# Substitutions in an antibody Fv against an Ig-like domain-containing protein

The target is an Ig-like domain-containing protein, possibly just one domain of it: MSFTITQNVKKVVSYPEFGASNDIVTEDVIVTYSASRVVSLDASGAAQVIFDVSVDGAKTIGTYVYSFEYSGTGSPIEEAERSLGNALAG

The starting Fv, with heavy (HC) and light (LC) chains each numbered sequentially: VH: EVQLVESGPGLVQPSQSLSITCTVSGFSLTGAAIHWVRQSPGKGLEWLGVIRLLVEPNYNAAFISRLSITKDNSKSQVFFKMNSLQPNDTAVYYCDRIDWGEGAIAYWGQGTLVTVSA VL: DVLMTQSPLSLPVSLGDQASISCRSSQTIVGADGYTYLEWYLQKPGQSPKLLIYKVSNRAYGVPDRFSGSGSGTDFTLKISRVEAEDLGVYYCFQRAFPPSTFGGGTKLEIK

Structure prediction before any mutation:
């Protein structure tokens, strides 16, 4: 359960020993989103699903908590993946 | 029922700004990318830009210096603003969305005619 | 920009005929996920465009099976096996792999 897209995202180079950083720039990167688990789902249908986010060239996996309105039927994880894919790549 | 409805000024004077609102219903704007397209007799269908989740809007380079797309998810509205209109900007303007769910479905507004007087 | 070139510009047919419309892109239009993002739309007079085909060969929801898409690389084709009156209008190919997304110039399907 994942999807891969090219995104134009913000990038900064930092120097952790000094707490310093370069200016934010933008860059096209390949990003893979993989739904991990439902974080919350309430009676109104408000839902949060956490995604693992893999940026091509990055050594660590990021995360993104996606908030959406769950339809009430089927897998919330599959619906979140479709909904986020539409929002980012649609 | 999914709907997109464009609301614009109809007539714009040369060099003025155009503001169009796309009001959506039947789906959450948070979970959608909204595209803008115009259609004119001289240039046919032209893609203008898209507003997506997380990232800055992506604009057609031909329009980037004068185009701004913003949205308010809580109002289910997308706002299209284009500056410095000229007569050749006369076109029907559409907002549209594609849903990649169970088979793709494209939803387009009915379009709003914008005429820029000569 | 990816240039989308359609042919023919006008395609006169009789009802019941097979119709074939060609689209060529100036470069490959493959997204990060490996799919080719070529779409076909039909616009009838006074209406907004309607999606027929996505990702080269997939029929959109509710599209009759007489519509088929094919192609690879930079050459793409839309076929209509038996033209009906409701199929008349202007057909556009469209790529969404590389911004700016771009339309072809259109092919008008009309009665002979």
């Amino acid at each position: 359960m994942s999807f891969t897209i090219t995104q134009n995202v913000k990038k900064v180079v930092s120097y952790p020993e000094f707490g310093a950083s370069n200016d934010i720039v933008t860059e096209d990167v390949i990003v893979t989103y993989s739904a991990s688990r439902v974080v919350s789902l309430d009676a109104s249908g408000a839902a949060q699903v956490i995604f693992d986010v893999s940026v091509d060239g990055a050594k660590t996996i990021g995360t993104y908590v996606y908030s959406f309105e769950y339809s009430g039927t089927g897998s919330p994880i599959e619906e979140a993946e479709r909904s986020l894919g539409n929002a980012l790549a649609g | 029922e999914v709907q997109l409805v464009e609301s614009g000024p109809g007539l714009v004077q040369p060099s003025q700004s155009l503001s169009i609102t796309c009001t959506v219903s039947g789906f959450s704007l948070t979970g959608a990318a909204i595209h803008w397209v115009r259609q004119s007799p001289g240039k046919g269908l032209e893609w203008l830009g898209v507003i997506r989740l997380l990232v800055e809007p992506n604009y057609n380079a031909a329009f980037i210096s004068r185009l701004s797309i913003t949205k308010d998810n809580s109002k289910s509205q997308v706002f299209f603003k284009m500056n410095s209109l000229q007569p050749n900007d006369t076109a029907v303007y559409y907002c549209d969305r594609i849903d990649w769910g169970e088979g793709a479905i494209a939803y387009w507004g009915q379009g709003t005619l914008v005429t820029v007087s000569a | 920009d990816v240039l989308m070139t359609q042919s023919p510009l006008s395609l006169p047919v009789s009802l019941g005929d097979q119709a074939s419309i060609s689209c060529r892109s100036s470069q490959t239009i493959v997204g990060a996920d490996g799919y080719t993002y070529l779409e076909w739309y039909l616009q009838k007079p006074g209406q907004s465009p309607k999606l027929l085909i996505y990702k080269v060969s997939n029929r959109a929801y509710g599209v009759p099976d007489r519509f088929s898409g094919s192609g690879s690389g930079t050459d793409f084709t839309l076929k209509i096996s038996r033209v009906e009156a409701e199929d008349l209008g202007v057909y556009y190919c469209f790529q969404r792999a590389f911004p700016p997304s771009t339309f072809g110039g259109g092919t008008k399907l009309e009665i002979k």

Nothing here has been measured: all structures and effects on binding are a model's predictions.

## Step 1: HC Leu53 to Tyr

HC Leu53, in CDR-H2, rests against target Tyr66, Ala87 and Leu88 and shares a backbone hydrogen bond with Ala87. Tyrosine is predicted to weaken binding severely, so the starting design remains the incumbent. The model cannot place the variant reliably, perhaps because the ring is too large for this space between helix and strand.

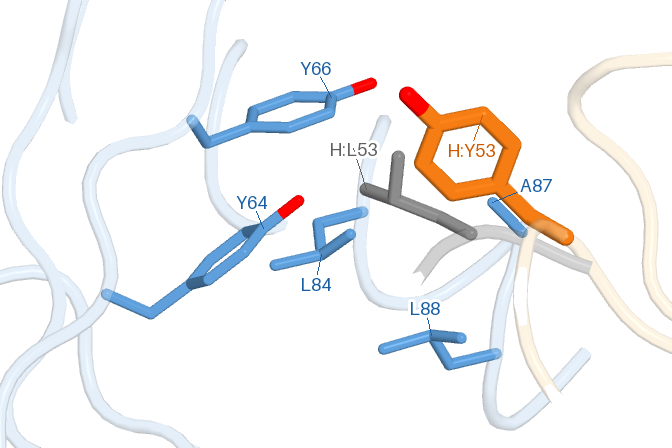
HC Leu53 (gray) to Tyr (orange), with target Tyr64, Tyr66, Ala87 and Leu88 in blue. Each close-up shows one of several predicted models, with close polar atoms joined by dashes; only those that persist from model to model count as bonds in the text.

## Step 2: HC Gly31 to Leu

HC Gly31, in CDR-H1, only grazes target Tyr66, Ser83, Asn86 and Ala87. With leucine, the design ranks far worse and is dropped. No dependable complex emerges; a bulky, nonpolar side chain may fit poorly among these largely polar neighbours.

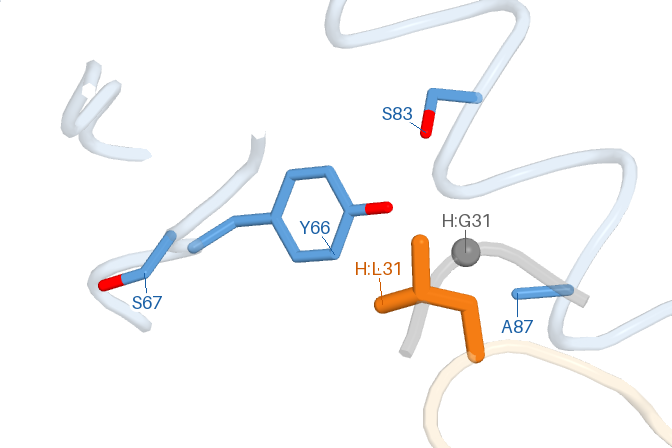
HC Gly31 to Leu, beside target Tyr66, Ser67, Ser83 and Ala87.

## Step 3: HC Ile98 to Arg

HC Ile98, in CDR-H3, lies against Gly90, the last residue of the target sequence. Arginine is predicted to strengthen binding, and this variant becomes the incumbent.

The arginine itself only brushes target Asn86 and Gly90. Elsewhere, HC Glu56 gains packing and a salt bridge with target Lys10, HC Asp99 trades its hydrogen bond to target Asn86 for packing, and HC Ala33 loses its backbone bond to that same residue. The benefit may come from this rearrangement, or from positive charge near the target's terminal carboxylate, which a longer protein would not have at this position.

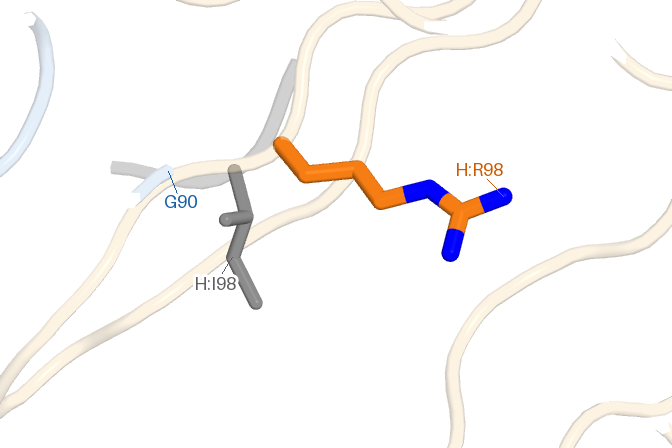
HC Ile98 to Arg, with target Gly90.

## Step 4: HC Ala32 to Ser

HC Ala32, in CDR-H1, has marginal contact with target Asn86 and Ala87. Serine is predicted to be tolerated without benefit, so alanine stays. The contacts remain just as faint, suggesting that the hydroxyl finds no partner on the target.

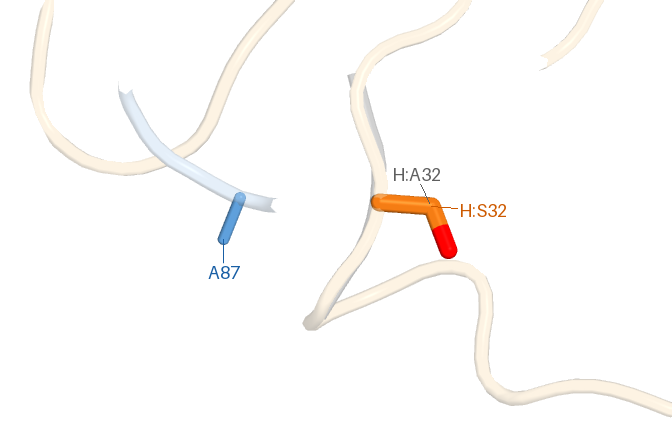
HC Ala32 to Ser, near target Ala87.

## Step 5: HC Leu54 to Arg

HC Leu54, in CDR-H2, covers target Tyr64 and Leu88. By the model, the arginine variant is less likely to bind, and it is set aside. It keeps the Tyr64 contact but loses Leu88, while HC Glu56 loses its hold on target Lys10. A charged group probably suits this hydrophobic patch less well and may also disturb the salt bridge.

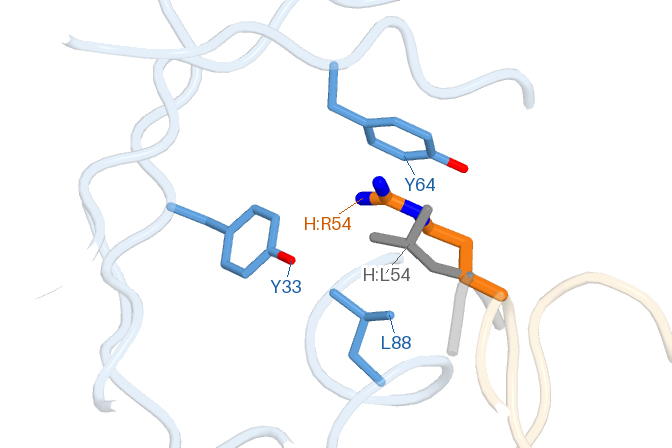
HC Leu54 to Arg, with target Tyr33, Tyr64 and Leu88.

## Step 6: HC Arg52 to Trp

HC Arg52, in CDR-H2, hydrogen-bonds to the backbone of target Leu88 and Gly90 and lies along Leu88 and Ala89. Tryptophan is predicted to be highly damaging and is not kept. The variant has no convincing bound position. The end of a helix exposes carbonyl oxygens, which a flexible, positive arginine probably satisfies much better than a rigid indole.

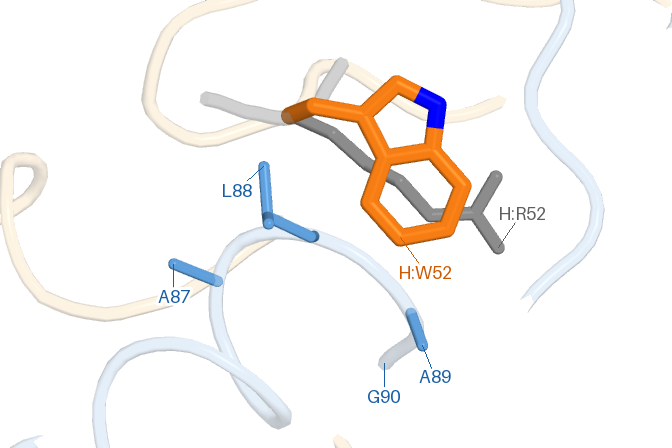
HC Arg52 to Trp, overlaid on the earlier design's pose, with target Ala87 through Gly90.

## Step 7: HC Arg52 to Tyr

The same arginine, bonded to the end of the target helix, now becomes tyrosine. This ranks far below the incumbent, so arginine stays. Again the model cannot settle on a complex. With both aromatics failing, the likely lesson is that a ring with one donor cannot replace arginine's charge and reach.

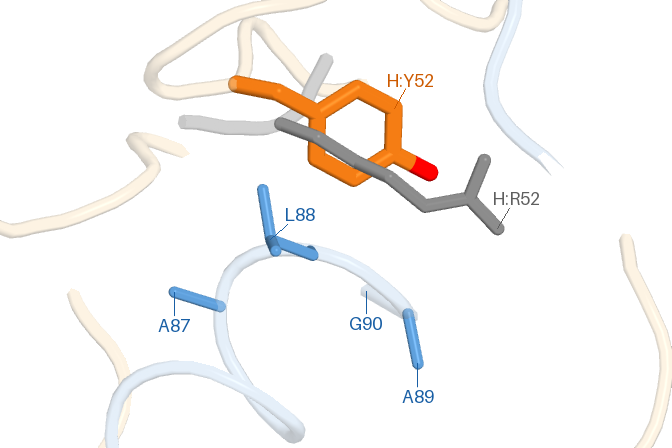
HC Arg52 to Tyr, with target Ala87, Leu88, Ala89 and Gly90.

## Step 8: HC Leu53 to Val

In the incumbent, HC Leu53 nestles among target Tyr64, Tyr66, Ala87 and Leu88, still backbone-bonded to Ala87. Valine sharply weakens predicted binding and is discarded. There is no trustworthy structure to inspect, but a shorter, beta-branched side chain may underfill the site or strain the backbone bond. Given the tyrosine result, shape appears to matter as well as hydrophobicity.

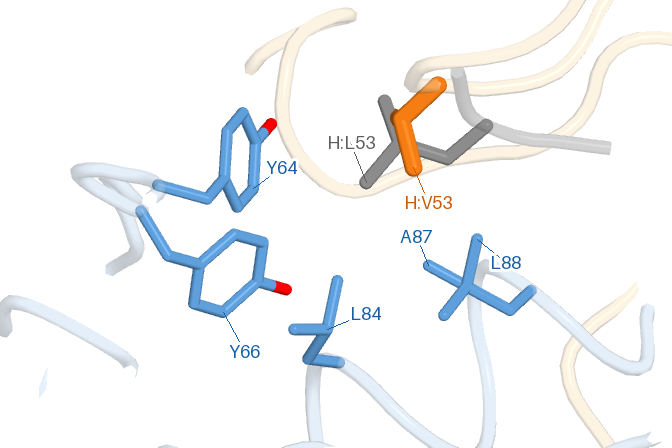
HC Leu53 to Val, among target Tyr64, Tyr66, Leu84, Ala87 and Leu88.

## Step 9: HC Ala33 to Thr

HC Ala33, in CDR-H1, sits against target Gly90. The model finds the threonine variant much less likely to bind, and the incumbent stands. Its placement is too uncertain to give contacts; the added bulk plausibly crowds the space that receives the target's last residue.

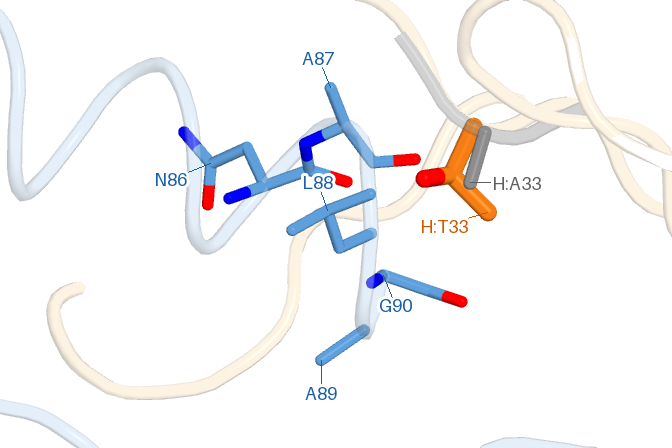
HC Ala33 to Thr, overlaid on the earlier design's pose, with target Asn86 through Gly90.

## Step 10: HC Gly31 to Asn

HC Gly31 still only skims target Tyr66, Ser83, Asn86 and Ala87. Asparagine is predicted to be advantageous and joins HC Arg98 in the incumbent.

The new residue hydrogen-bonds to target Tyr66 and the backbone of Ser67. HC Glu56 loses its packing against target Lys10 but keeps the salt bridge. Since leucine is similar in size and fares badly here, the gain probably comes from the amide's ability to pair with polar groups on the strand.

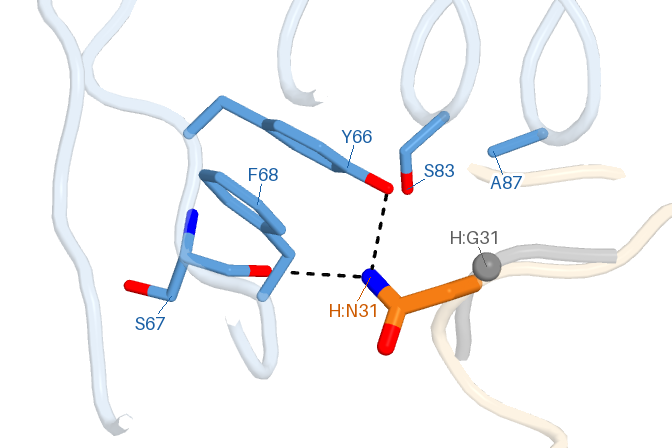
HC Gly31 to Asn, with target Tyr66, Ser67, Phe68, Ser83 and Ala87.

## Step 11: HC Asp99 to Ser

HC Asp99, in CDR-H3, leans on target Asn86. Serine ranks far worse and is rejected, with no reliable complex predicted. That contact alone hardly explains so large a drop. The aspartate may also help shape the loop or balance the charge of neighbouring HC Arg98.

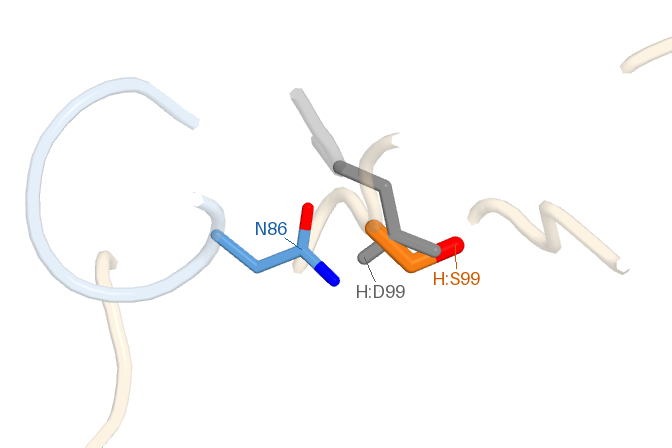
HC Asp99 to Ser, beside target Asn86.

## Step 12: LC Pro100 to Ser

LC Pro100, in CDR-L3, makes no consistent contact with the target. Serine is predicted to strengthen binding and is carried forward.

It makes no lasting contact either, but other residues shift. LC Pro99 gains packing with target Thr6, LC Ala32 with target Thr4, and HC Glu56 with target Lys10. Hydrogen bonds to the target backbone are lost from HC Arg52 (to Leu88) and LC Arg96 (to Gly90). The effect looks indirect: removing a proline may let the loop settle differently.

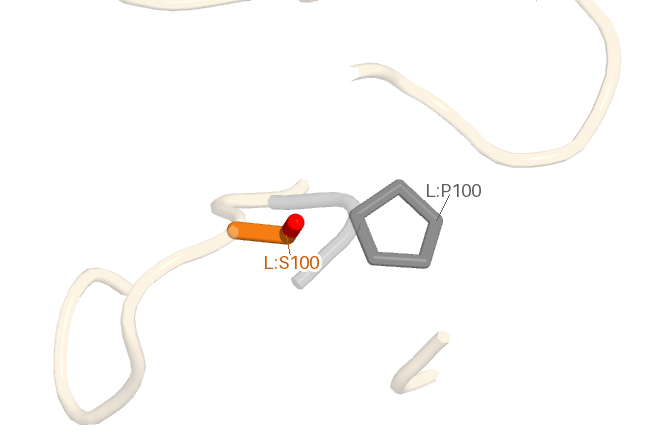
LC Pro100 to Ser, with the old binder overlaid on the new pose and no target residue near enough to draw.

## Step 13: LC Arg96 to Met

LC Arg96, in CDR-L3, now hydrogen-bonds to the backbone of target Ala89. Methionine leaves predicted binding about level and is not adopted. It rests against target Gly90 instead, so nonpolar contact may roughly repay the lost bond.

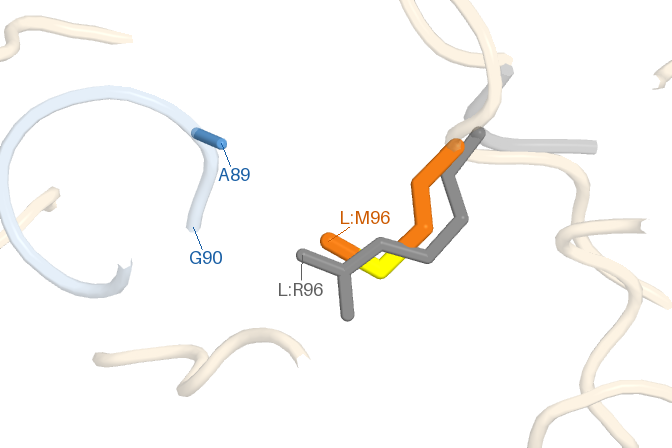
LC Arg96 to Met, with target Ala89 and Gly90.

## Step 14: LC Pro99 to Asn

LC Pro99, in CDR-L3, lies across target Thr6, Gln7, Asn8 and Asp28. The asparagine variant ranks about the same, so proline remains. A hydrogen bond to Asp28 replaces the broad packing, apparently an even trade on this polar surface.

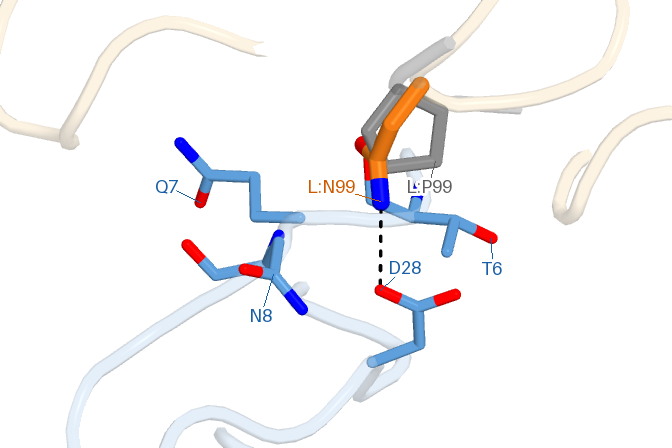
LC Pro99 to Asn, with target Thr6, Gln7, Asn8 and Asp28.

## Step 15: LC Ala32 to Asp

LC Ala32, in CDR-L1, tucks against target Thr4, Ile5 and Ile30. Aspartate is predicted to weaken binding and is left out. It gains hydrogen bonds to the side chain and backbone of target Thr6 but loses the Ile5 contact. Those bonds probably do not cover the cost of stripping water from a charge beside Ile30.

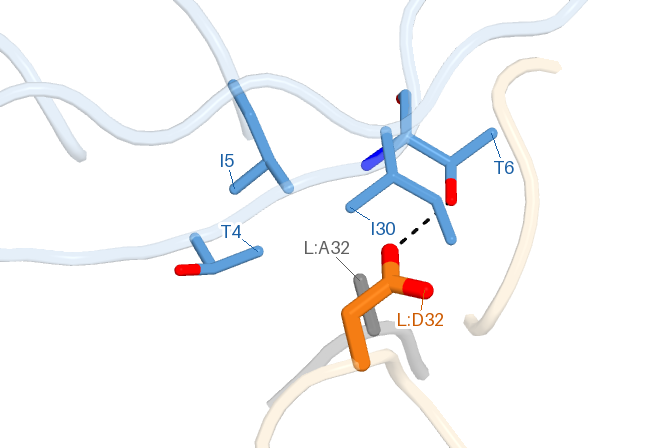
LC Ala32 to Asp, among target Thr4, Ile5, Thr6 and Ile30.

## Step 16: LC Pro99 to Tyr

LC Pro99, still spanning target Thr6, Gln7, Asn8 and Asp28, next becomes tyrosine. By the model, binding is about as likely as before, and the incumbent is unchanged. The ring packs only against Asn8, while LC Arg96 regains its bond to the target Gly90 backbone, which may offset the narrower contact.

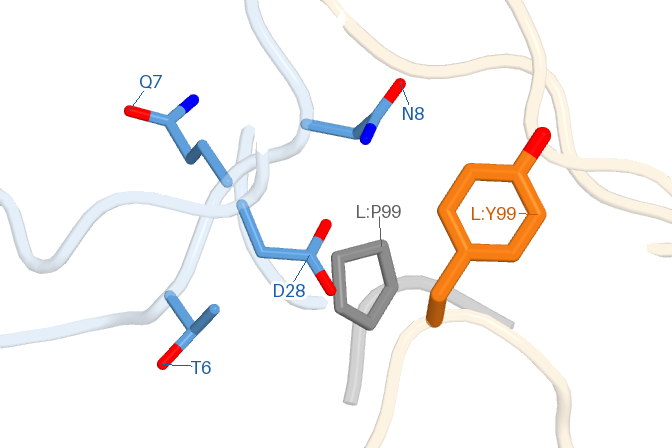
LC Pro99 to Tyr, beside target Thr6, Gln7, Asn8 and Asp28.

## Step 17: HC Asn58 to Gln

HC Asn58, in CDR-H2, scarcely reaches target Asn8. Glutamine is predicted to be neutral and is not retained. The longer side chain packs against Asn8 and hydrogen-bonds to it, but HC Arg52 loses its packing with target Leu88. The two changes may cancel.

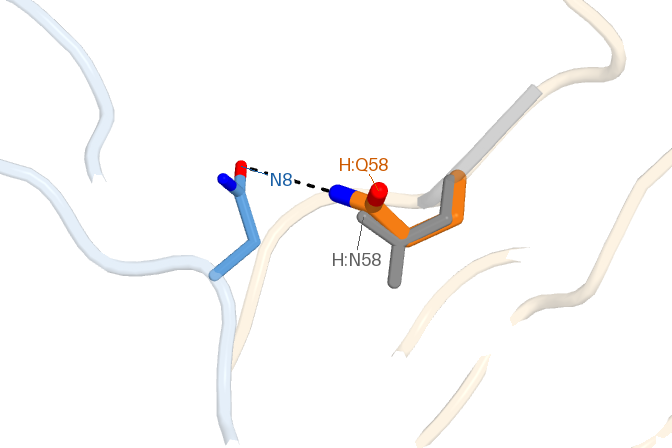
HC Asn58 to Gln, with target Asn8.

## The resulting design and what this target wants

The best design is the incumbent from step 12, carrying HC Gly31 to Asn, HC Ile98 to Arg and LC Pro100 to Ser. It ranks far better than the start, and its interface is predicted with confidence.

Its sequence: VH: EVQLVESGPGLVQPSQSLSITCTVSGFSLTNAAIHWVRQSPGKGLEWLGVIRLLVEPNYNAAFISRLSITKDNSKSQVFFKMNSLQPNDTAVYYCDRRDWGEGAIAYWGQGTLVTVSA VL: DVLMTQSPLSLPVSLGDQASISCRSSQTIVGADGYTYLEWYLQKPGQSPKLLIYKVSNRAYGVPDRFSGSGSGTDFTLKISRVEAEDLGVYYCFQRAFPSSTFGGGTKLEIK

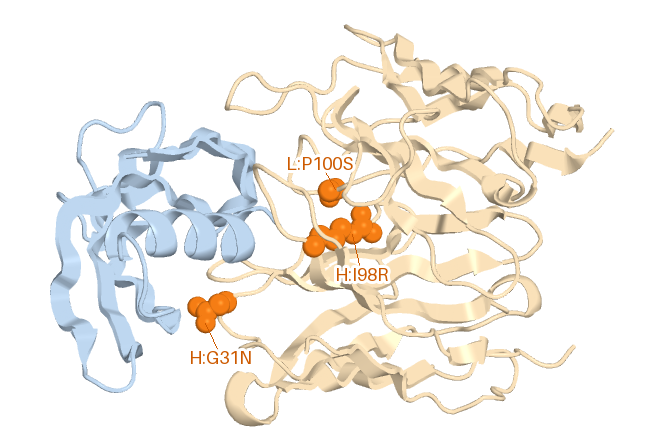
The whole final complex, with the target pale blue, the binder pale orange and side chains that differ from the start as orange spheres.

The predictions favor a binder that closely grips the end of the target helix and its tail, Asn86 through Gly90. That means arginine at HC 52 for the exposed backbone, leucine at HC 53 and HC 54 for the hydrophobic patch around target Leu88, a small alanine at HC 33, and aspartate at HC 99. HC His35 and HC Trp100 also contact this region, though neither is varied here.

Around that core, the model prefers a hydrogen-bonding amide at HC 31, facing target Tyr66 through Phe68, and a small, uncharged residue at LC 32. HC Arg98 and LC Ser100 seem to help largely indirectly, and the salt bridge from HC Glu56 to target Lys10 is present in every improved design. LC 96, LC 99, HC 32 and HC 58 accept the alternatives tried without gaining from them.

The predictions argue against aromatics at HC 52, tyrosine or valine at HC 53, leucine at HC 31, added bulk at HC 33, serine at HC 99, and charge against hydrophobic surface, as with arginine at HC 54 or aspartate at LC 32. A new hydrogen bond is not enough by itself: it appears to pay best where, as at HC 31, the old residue has little contact to give up.